# Fitting a two-helix minibinder to a radical SAM protein

A lone tryptophan stands out in the site we are looking at, which also takes in a short strand and a stretch of proline-rich loop. Our target is a radical SAM core domain-containing protein, and our binder has 80 residues, arranged as two helices joined by a loop.

The target sequence: MDENDLENRKHLASYQEKLANNTIKCNLCPHNCIVKEGKTGICRVRENIGGILHSLSYGNPCSVSVDPIEKKPLFHFFPGTKIYSLATAGCNFHCLNCQNWSISQASPAELKHYELIPEEVVVQALSHNTGSIAFTYTEPTVFYEYILDIAKIACSKGVKTVLISNGYINEKPLVELCKWLNAANIDLKCFDDTIYRKLTGGKLQPVLDTLKTLQKNGVWLEITNLIIPGWSDSPEMIKVMCEWLAENNFRDTPLHFSRFFPTYKLSQLLPTPESSLVKAREIAEKAGIKYVYIGNIPDLHGENTSCPVCGHRLVDREGYLVKQNDIKINPEDKNPFRKGLCRYCGEVISGVWS

The starting binder: MKEEKIKELEDLIEYLPAYLYHLYEQVKDKKNELELNKNLSPEEKAEEFIKHAEKIRKQFIKFLIAFNERFAELVREIKE

In silico complex, binder last:
Amino acid sequence: MDENDLENRKHLASYQEKLANNTIKCNLCPHNCIVKEGKTGICRVRENIGGILHSLSYGNPCSVSVDPIEKKPLFHFFPGTKIYSLATAGCNFHCLNCQNWSISQASPAELKHYELIPEEVVVQALSHNTGSIAFTYTEPTVFYEYILDIAKIACSKGVKTVLISNGYINEKPLVELCKWLNAANIDLKCFDDTIYRKLTGGKLQPVLDTLKTLQKNGVWLEITNLIIPGWSDSPEMIKVMCEWLAENNFRDTPLHFSRFFPTYKLSQLLPTPESSLVKAREIAEKAGIKYVYIGNIPDLHGENTSCPVCGHRLVDREGYLVKQNDIKINPEDKNPFRKGLCRYCGEVISGVWS
Amino acid sequence: MKEEKIKELEDLIEYLPAYLYHLYEQVKDKKNELELNKNLSPEEKAEEFIKHAEKIRKQFIKFLIAFNERFAELVREIKE
Repeated sequence: MDENDLENRKHLASYQEKLANNTIKCNLCPHNCIVKEGKTGICRVRENIGGILHSLSYGNPCSVSVDPIEKKPLFHFFPGTKIYSLATAGCNFHCLNCQNWSISQASPAELKHYELIPEEVVVQALSHNTGSIAFTYTEPTVFYEYILDIAKIACSKGVKTVLISNGYINEKPLVELCKWLNAANIDLKCFDDTIYRKLTGGKLQPVLDTLKTLQKNGVWLEITNLIIPGWSDSPEMIKVMCEWLAENNFRDTPLHFSRFFPTYKLSQLLPTPESSLVKAREIAEKAGIKYVYIGNIPDLHGENTSCPVCGHRLVDREGYLVKQNDIKINPEDKNPFRKGLCRYCGEVISGVWS
Repeated sequence: MKEEKIKELEDLIEYLPAYLYHLYEQVKDKKNELELNKNLSPEEKAEEFIKHAEKIRKQFIKFLIAFNERFAELVREIKE
């Protein structure tokens, strides 16, 4: 570890292209910011210093926690385990509904932070008896270099790595990260490009491309769609989304519908009606999505895993607590995502269960 | 028509305990986060917790305002 990296809080950024007049094009995310000297990209954490792009988000997380893995959510990836979770300041979206806006819409200089070099992150994860690390809360894409170094060390020590992201990352950096990434949950915010741009400041298609890239590169994927009244709650939009997922080989990908809680620039709205979530689940099931979950409703029981063929309950959950797990393991299957079986009918239950 | 509005009112009322639980989870999350932080003094942890609690309090007030407005709107629509 380099002493200057710790002392300066500035780290050479990957995926930059030098342009005229000491300007830099950042090629990390689909914004592809043109960054003038002394300025940052949209994310507030990638700064042009003397014609060279630097990350301001390396070794200085503003949030650290130990969570149930189900809270990410990940329901088909080592259920019942704890995960060491961290974030730095900044985000490449400006979601009107961000639950973490006080850190996602901030620069590192505006926040108190931890001093955690990549090696120490892995030490901390191990010391809390977590078998995995999540990059989450804000947008992990914008602390890419920090993630990559953490993930390489974690891999060398048998610690799993998880990306909880808005998915707005260019293909090249994502493919490189996939070499060290075990699982992801991607927020698919809505299925209309006009609404996507207004809600988040980003575009729909790059997020769809990320879903395909993660799948192609062997990362366990789960998808979250937050249902926001008046924004992402159209049954017609949800139907088109679920049909697209089904047609693009995501039938076995867990799909999580979540209740919106008013915050940030949408604090005037009300929470998602339960009926909207039930309708979304019905639409997804009709489109052929095998594993559909409803989150953030305490007494709906939308968190249990059932066999898509025989209907038996396989994973019994109460909130984030796994009460029973009846997945049977077939160690002989060479596909790491097909080793779990329904103990009652033998159907393959997609996921990483051991 | 009135049955649909009554259902909306039921949904609104049902959501109240869920939202309160959501706010409680945010408090728990912050407390757990601060317990892990070795770089902050007890005084600094208290400052960060208070800052977070103020954010939650403001969220709660905004929710109550929106709840009251929607409640009154639905009752009015049901009664006509």

Every structure and outcome here is a computational prediction, untested by experiment.

At the outset, the binder's first helix runs from the target's proline-rich loop, around P271, to its strand at S63 and V64. The binder's connecting loop meets target Y114, and its second helix reaches target K112 and L270. We compare each design with the best so far, which we call the reference.

## 1. K55→A

We begin in the binder's second helix, where K55 only grazes target Q99, W101 and S102. Predicted binding by the K55→A variant resembles that of the reference, so lysine stays. The alanine variant cannot be placed reliably, but the result suggests that those glancing contacts contribute little at this stage.

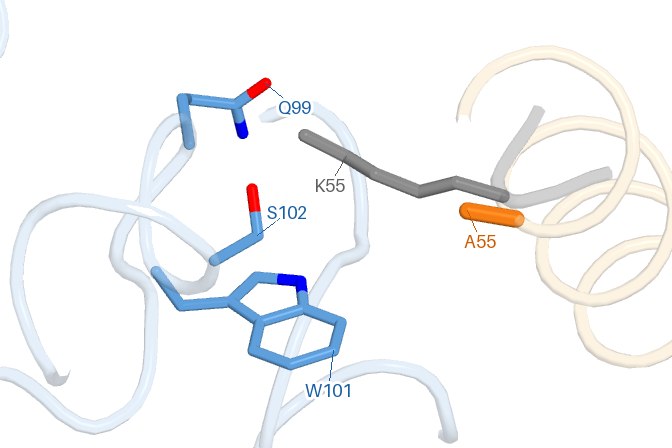
K55→A beside target Q99, W101 and S102, with the old side chain gray, the new one orange and target residues blue. Only one of the repeated predictions is pictured each time, with dashes for its possible hydrogen bonds; the description keeps to bonds found in a majority of the models.

## 2. E33→S

Binder E33, in the first helix, lies against target S63 and hydrogen-bonds to it. E33→S makes predicted binding stronger, and this becomes our reference.

Serine bonds to the backbone of target V64, while binder N39 gains a hydrogen bond to the backbone of target E115. Plausibly, the shorter side chain lets this end of the binder settle against the strand.

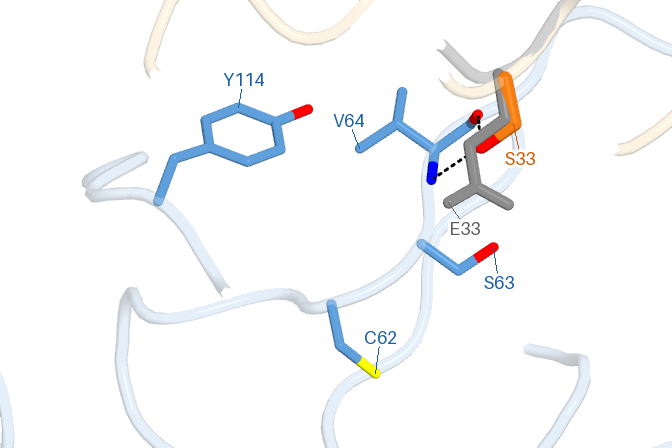
E33→S with target C62, S63, V64 and Y114.

## 3. N39→L

Now take that same N39, in the binder's loop, which rests on target Y114 as well as bonding to E115. It would seem that N39→L leaves predicted affinity lower, so we keep asparagine. We have no trustworthy structure of the variant, but leucine's side chain cannot hydrogen-bond, and this position may prefer something polar.

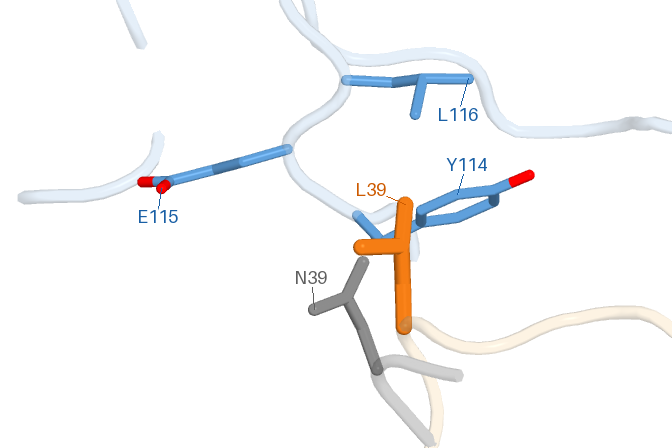
N39→L laid onto the reference's pose, near target Y114, E115 and L116.

## 4. D11→W

Binder D11, early in the first helix, has no consistent partner in the current reference. Looking at D11→W, the computed binding verdict is unfavorable, and aspartate stays. The variant's placement is uncertain, so contacts cannot explain the loss.

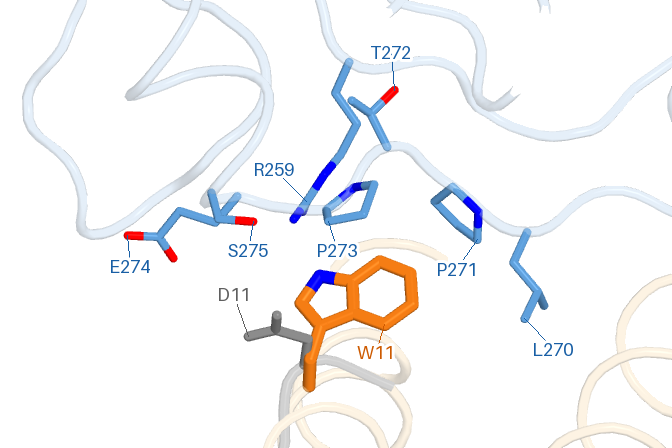
D11→W near target R259 and the stretch from L270 to S275.

## 5. E44→D

In the second helix, binder E44 forms a salt bridge with target K112. From what the model says, E44→D likely has no effect on binding, and the reference stands. Aspartate keeps the bridge and lies against the lysine, suggesting that either length of acid will serve.

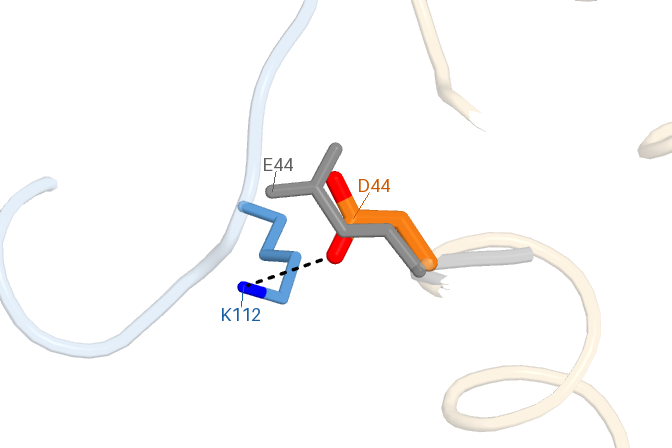
E44→D beside target K112.

## 6. D29→W/E47→Q

Here two changes come together. Binder D29, in the first helix, makes a salt bridge with target K71, and E47, in the second, just brushes target K112. Predicted binding by the D29→W/E47→Q variant trails that of the reference, so neither is kept.

The tryptophan touches target S63 and Y137 and hydrogen-bonds to the latter, while the glutamine finds no lasting partner. Perhaps the new contacts cannot repay the lost charge pair, though we cannot separate the two changes.

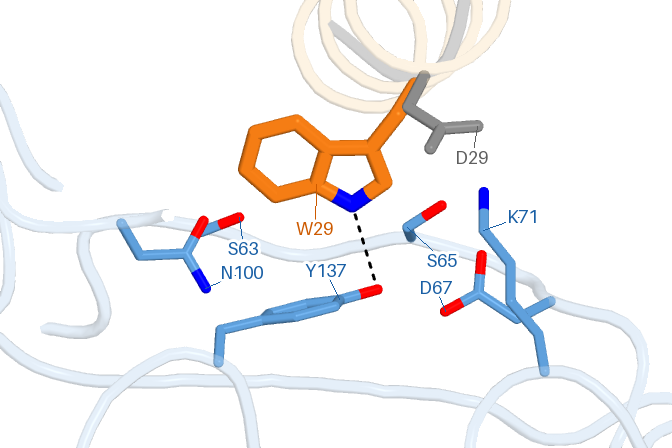
D29→W among target residues including S63, K71 and Y137.

## 7. Y15→F/H22→Y

Both positions are in the binder's first helix. Y15 lies across target R259, L270, P271 and P273, bonding to the P271 backbone. H22 touches target F261 and bonds to target Q99. Y15→F/H22→Y makes modelled binding stronger, and we carry both forward.

Phenylalanine gives up the backbone bond but adds target T272. The new tyrosine keeps histidine's partners and also presses against Q99. Elsewhere, binder L36 loses target H128. A closer fit of the rings may explain the gain, but either change could be responsible.

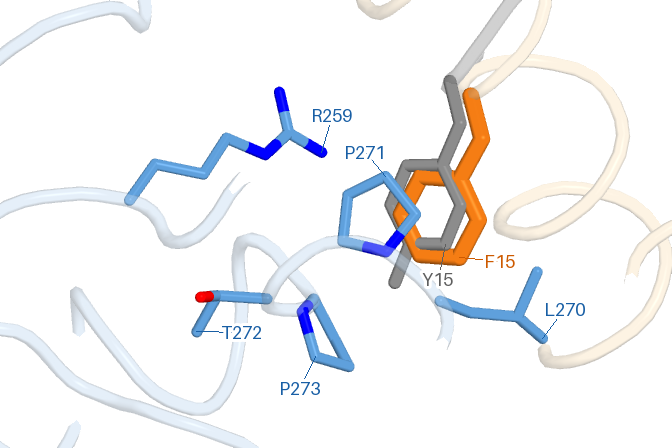
Y15→F against target R259, L270, P271, T272 and P273.

## 8. Y22→M/L36→N/N37→R

Binder Y22 engages target Q99 and F261, binder L36 covers target V64 and S65, and binder N37, in the loop, leans on target Y114. It would seem that Y22→M/L36→N/N37→R leaves predicted affinity far lower. We keep the reference.

No dependable pose emerges. Removing an aromatic ring and a leucine together may strip away too much nonpolar contact, although the arginine could also be to blame.

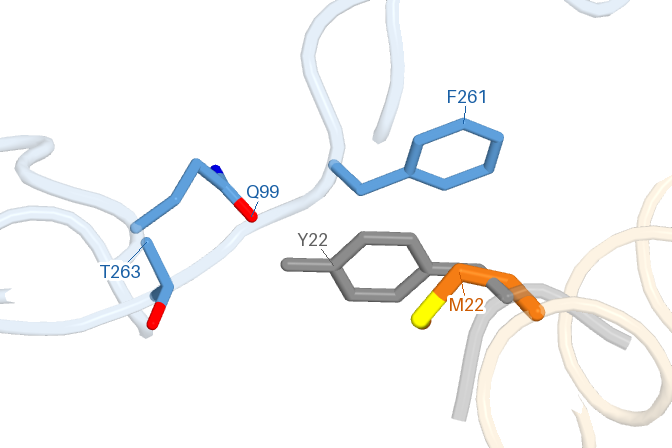
Y22→M laid onto the reference's pose, near target Q99, F261 and T263.

## 9. F15→Q/N39→H

We return to binder F15, spread over target R259 and L270 through P273, and binder N39, beside target Y114 and E115. For F15→Q/N39→H, the computed binding verdict is neutral, and neither is adopted.

Glutamine contacts only target P271, bonding to its backbone, while histidine keeps Y114 without the E115 bond. Binder D11 gains target P273 and S275, and binder L36 regains H128. Meanwhile, binder Y19 loses its bond to the target's P262 backbone, and binder K62 leaves target S267. These shifts may cancel out. Notice that histidine, unlike the earlier leucine, keeps position 39 polar.

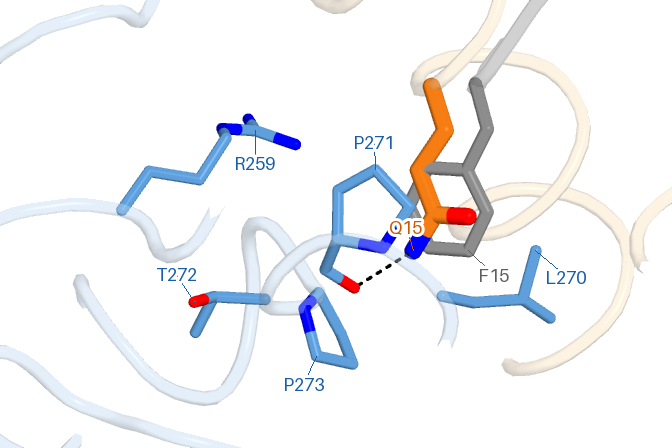
F15→Q with target R259 and L270 through P273.

## 10. A66→V

Binder A66, in the second helix, scarcely reaches target Q268, L269 and L270. From what the model says, A66→V likely enhances binding, giving us a new reference.

Valine nestles against Q268 and L270, while binder F63 loses L270 and binder L36 picks up target H128. The extra methyl groups probably fill space that alanine leaves empty.

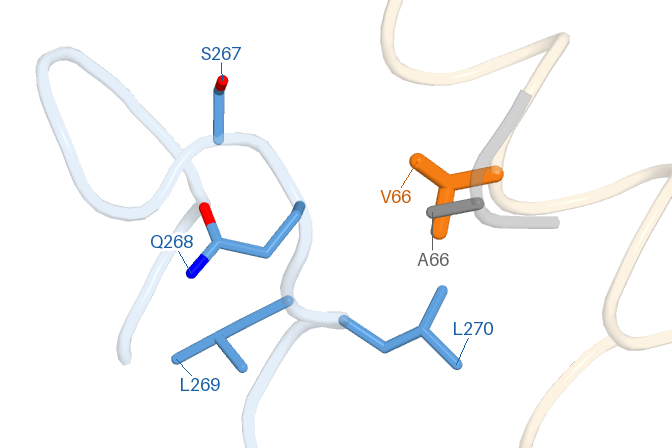
A66→V facing target S267, Q268, L269 and L270.

## 11. L40→F

In the binder's loop, L40 makes only faint contact with target K112. Predicted binding by the L40→F variant resembles that of the reference, so leucine remains. The ring meets target K112 and H113, and binder E44 also settles against K112. Added contact at this polar patch apparently earns little.

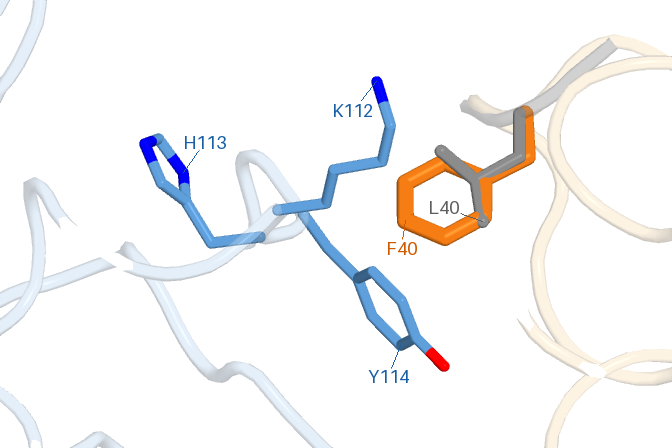
L40→F near target K112, H113 and Y114.

## 12. F15→Y/S33→E/V66→A

This design restores three of the binder's starting residues. In the reference, F15 covers target L270 through P273, S33 bonds to the target's V64 backbone, and V66 meets target Q268 and L270. F15→Y/S33→E/V66→A makes predicted binding far weaker, and the reference holds.

Tyrosine trades target T272 for R259, and alanine again hardly reaches the loop. Glutamate bonds to target S63 and, through its backbone, to target Y114, but the V64 bond is gone. The loss fits the separate gains from serine and valine, while position 15's share remains unknown.

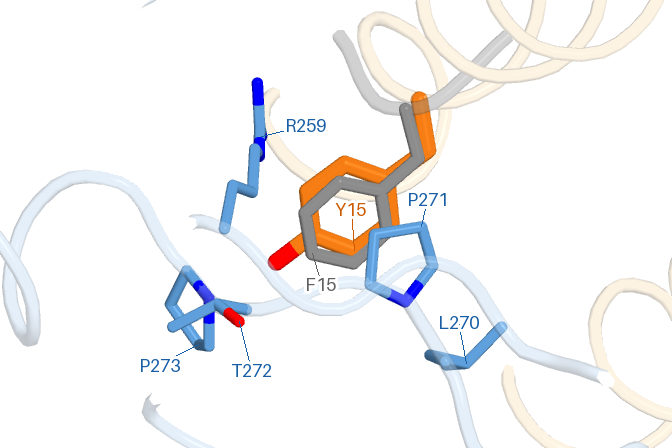
F15→Y beside target R259 and L270 through P273.

## 13. Y19→M/Q26→R/N37→M

In the binder's first helix, Y19 rests on target F261 and P262 and bonds to the P262 backbone, while Q26 has no regular partner. Binder N37 touches target Y114. It would seem that Y19→M/Q26→R/N37→M leaves predicted affinity higher, and all three enter the reference.

Binder M19 keeps the packing without the hydrogen bond. R26 reaches across to bond with target N100 and the Q99 backbone, and M37 lies against target C62 and H113. Binder N39 and Q59 gain bonds to the backbones of target H113 and P262, respectively, and binder K55 bonds to target S102, though binder Y22 no longer presses on Q99. The broader polar network may help, but no single change can claim the credit.

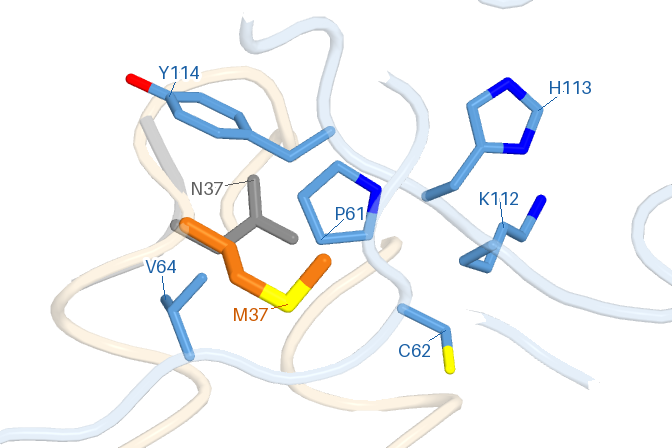
N37→M among target residues including C62, H113 and Y114.

## 14. F60→Y

Binder F60, in the second helix, makes no sustained contact with the target. Looking at F60→Y, the computed binding verdict is neutral, and phenylalanine stays. Tyrosine finds no partner either, so its hydroxyl presumably has nothing to offer the interface.

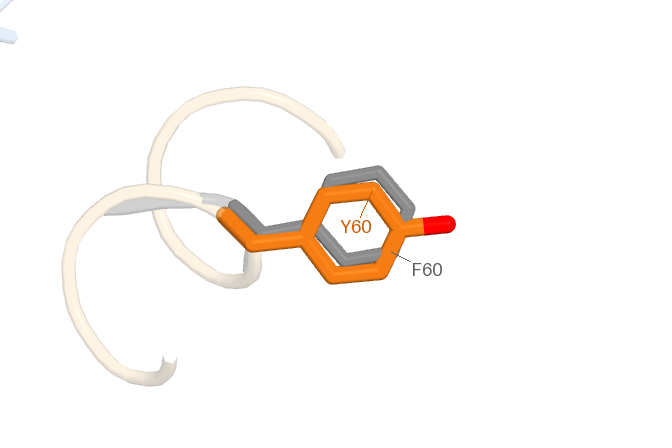
F60→Y, with no target residue close enough to be drawn.

## What this target wants from a binder

Our best is design 13, predicted to bind far better than the start, with a confidently modelled interface. It carries Y15→F/Y19→M/H22→Y/Q26→R/E33→S/N37→M/A66→V.

Its sequence: MKEEKIKELEDLIEFLPAMLYYLYERVKDKKNSLELMKNLSPEEKAEEFIKHAEKIRKQFIKFLIVFNERFAELVREIKE

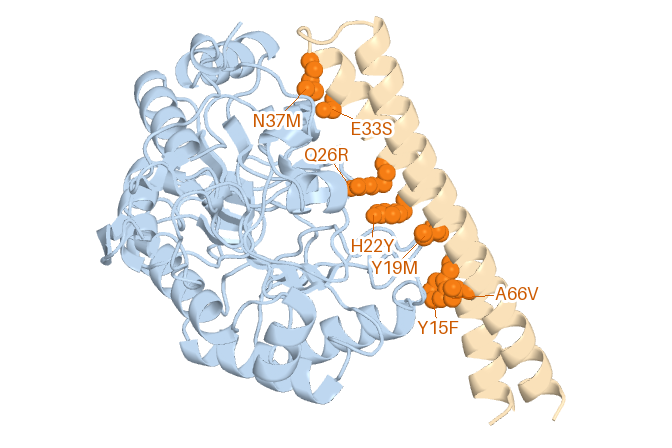
The final complex, with the target pale blue, the binder pale orange and side chains that differ from the start as orange spheres.

So what do the predictions favor? The clearest lessons come from single changes: a small hydrogen-bonding residue at binder position 33, facing the target's V64 backbone, and a compact hydrophobic one at 66, against target Q268 and L270.

Grouped changes give more tentative support to nonpolar packing over the target's proline-rich loop, from binder F15, M19 and Y22, although glutamine at 15 is tolerated in one pairing. Binder L36 and M37 similarly cover the target's strand. Around these patches, the favored design has a long basic residue at 26 for target Q99 and N100, a polar residue at 39, and acids at 29 and 44 for target K71 and K112.

The predictions argue against tryptophan at binder position 11, leucine at 39, and the combinations that sacrifice the acid at 29 or the packing at 22 and 36. Larger side chains at 40 and 60 bring no expected benefit.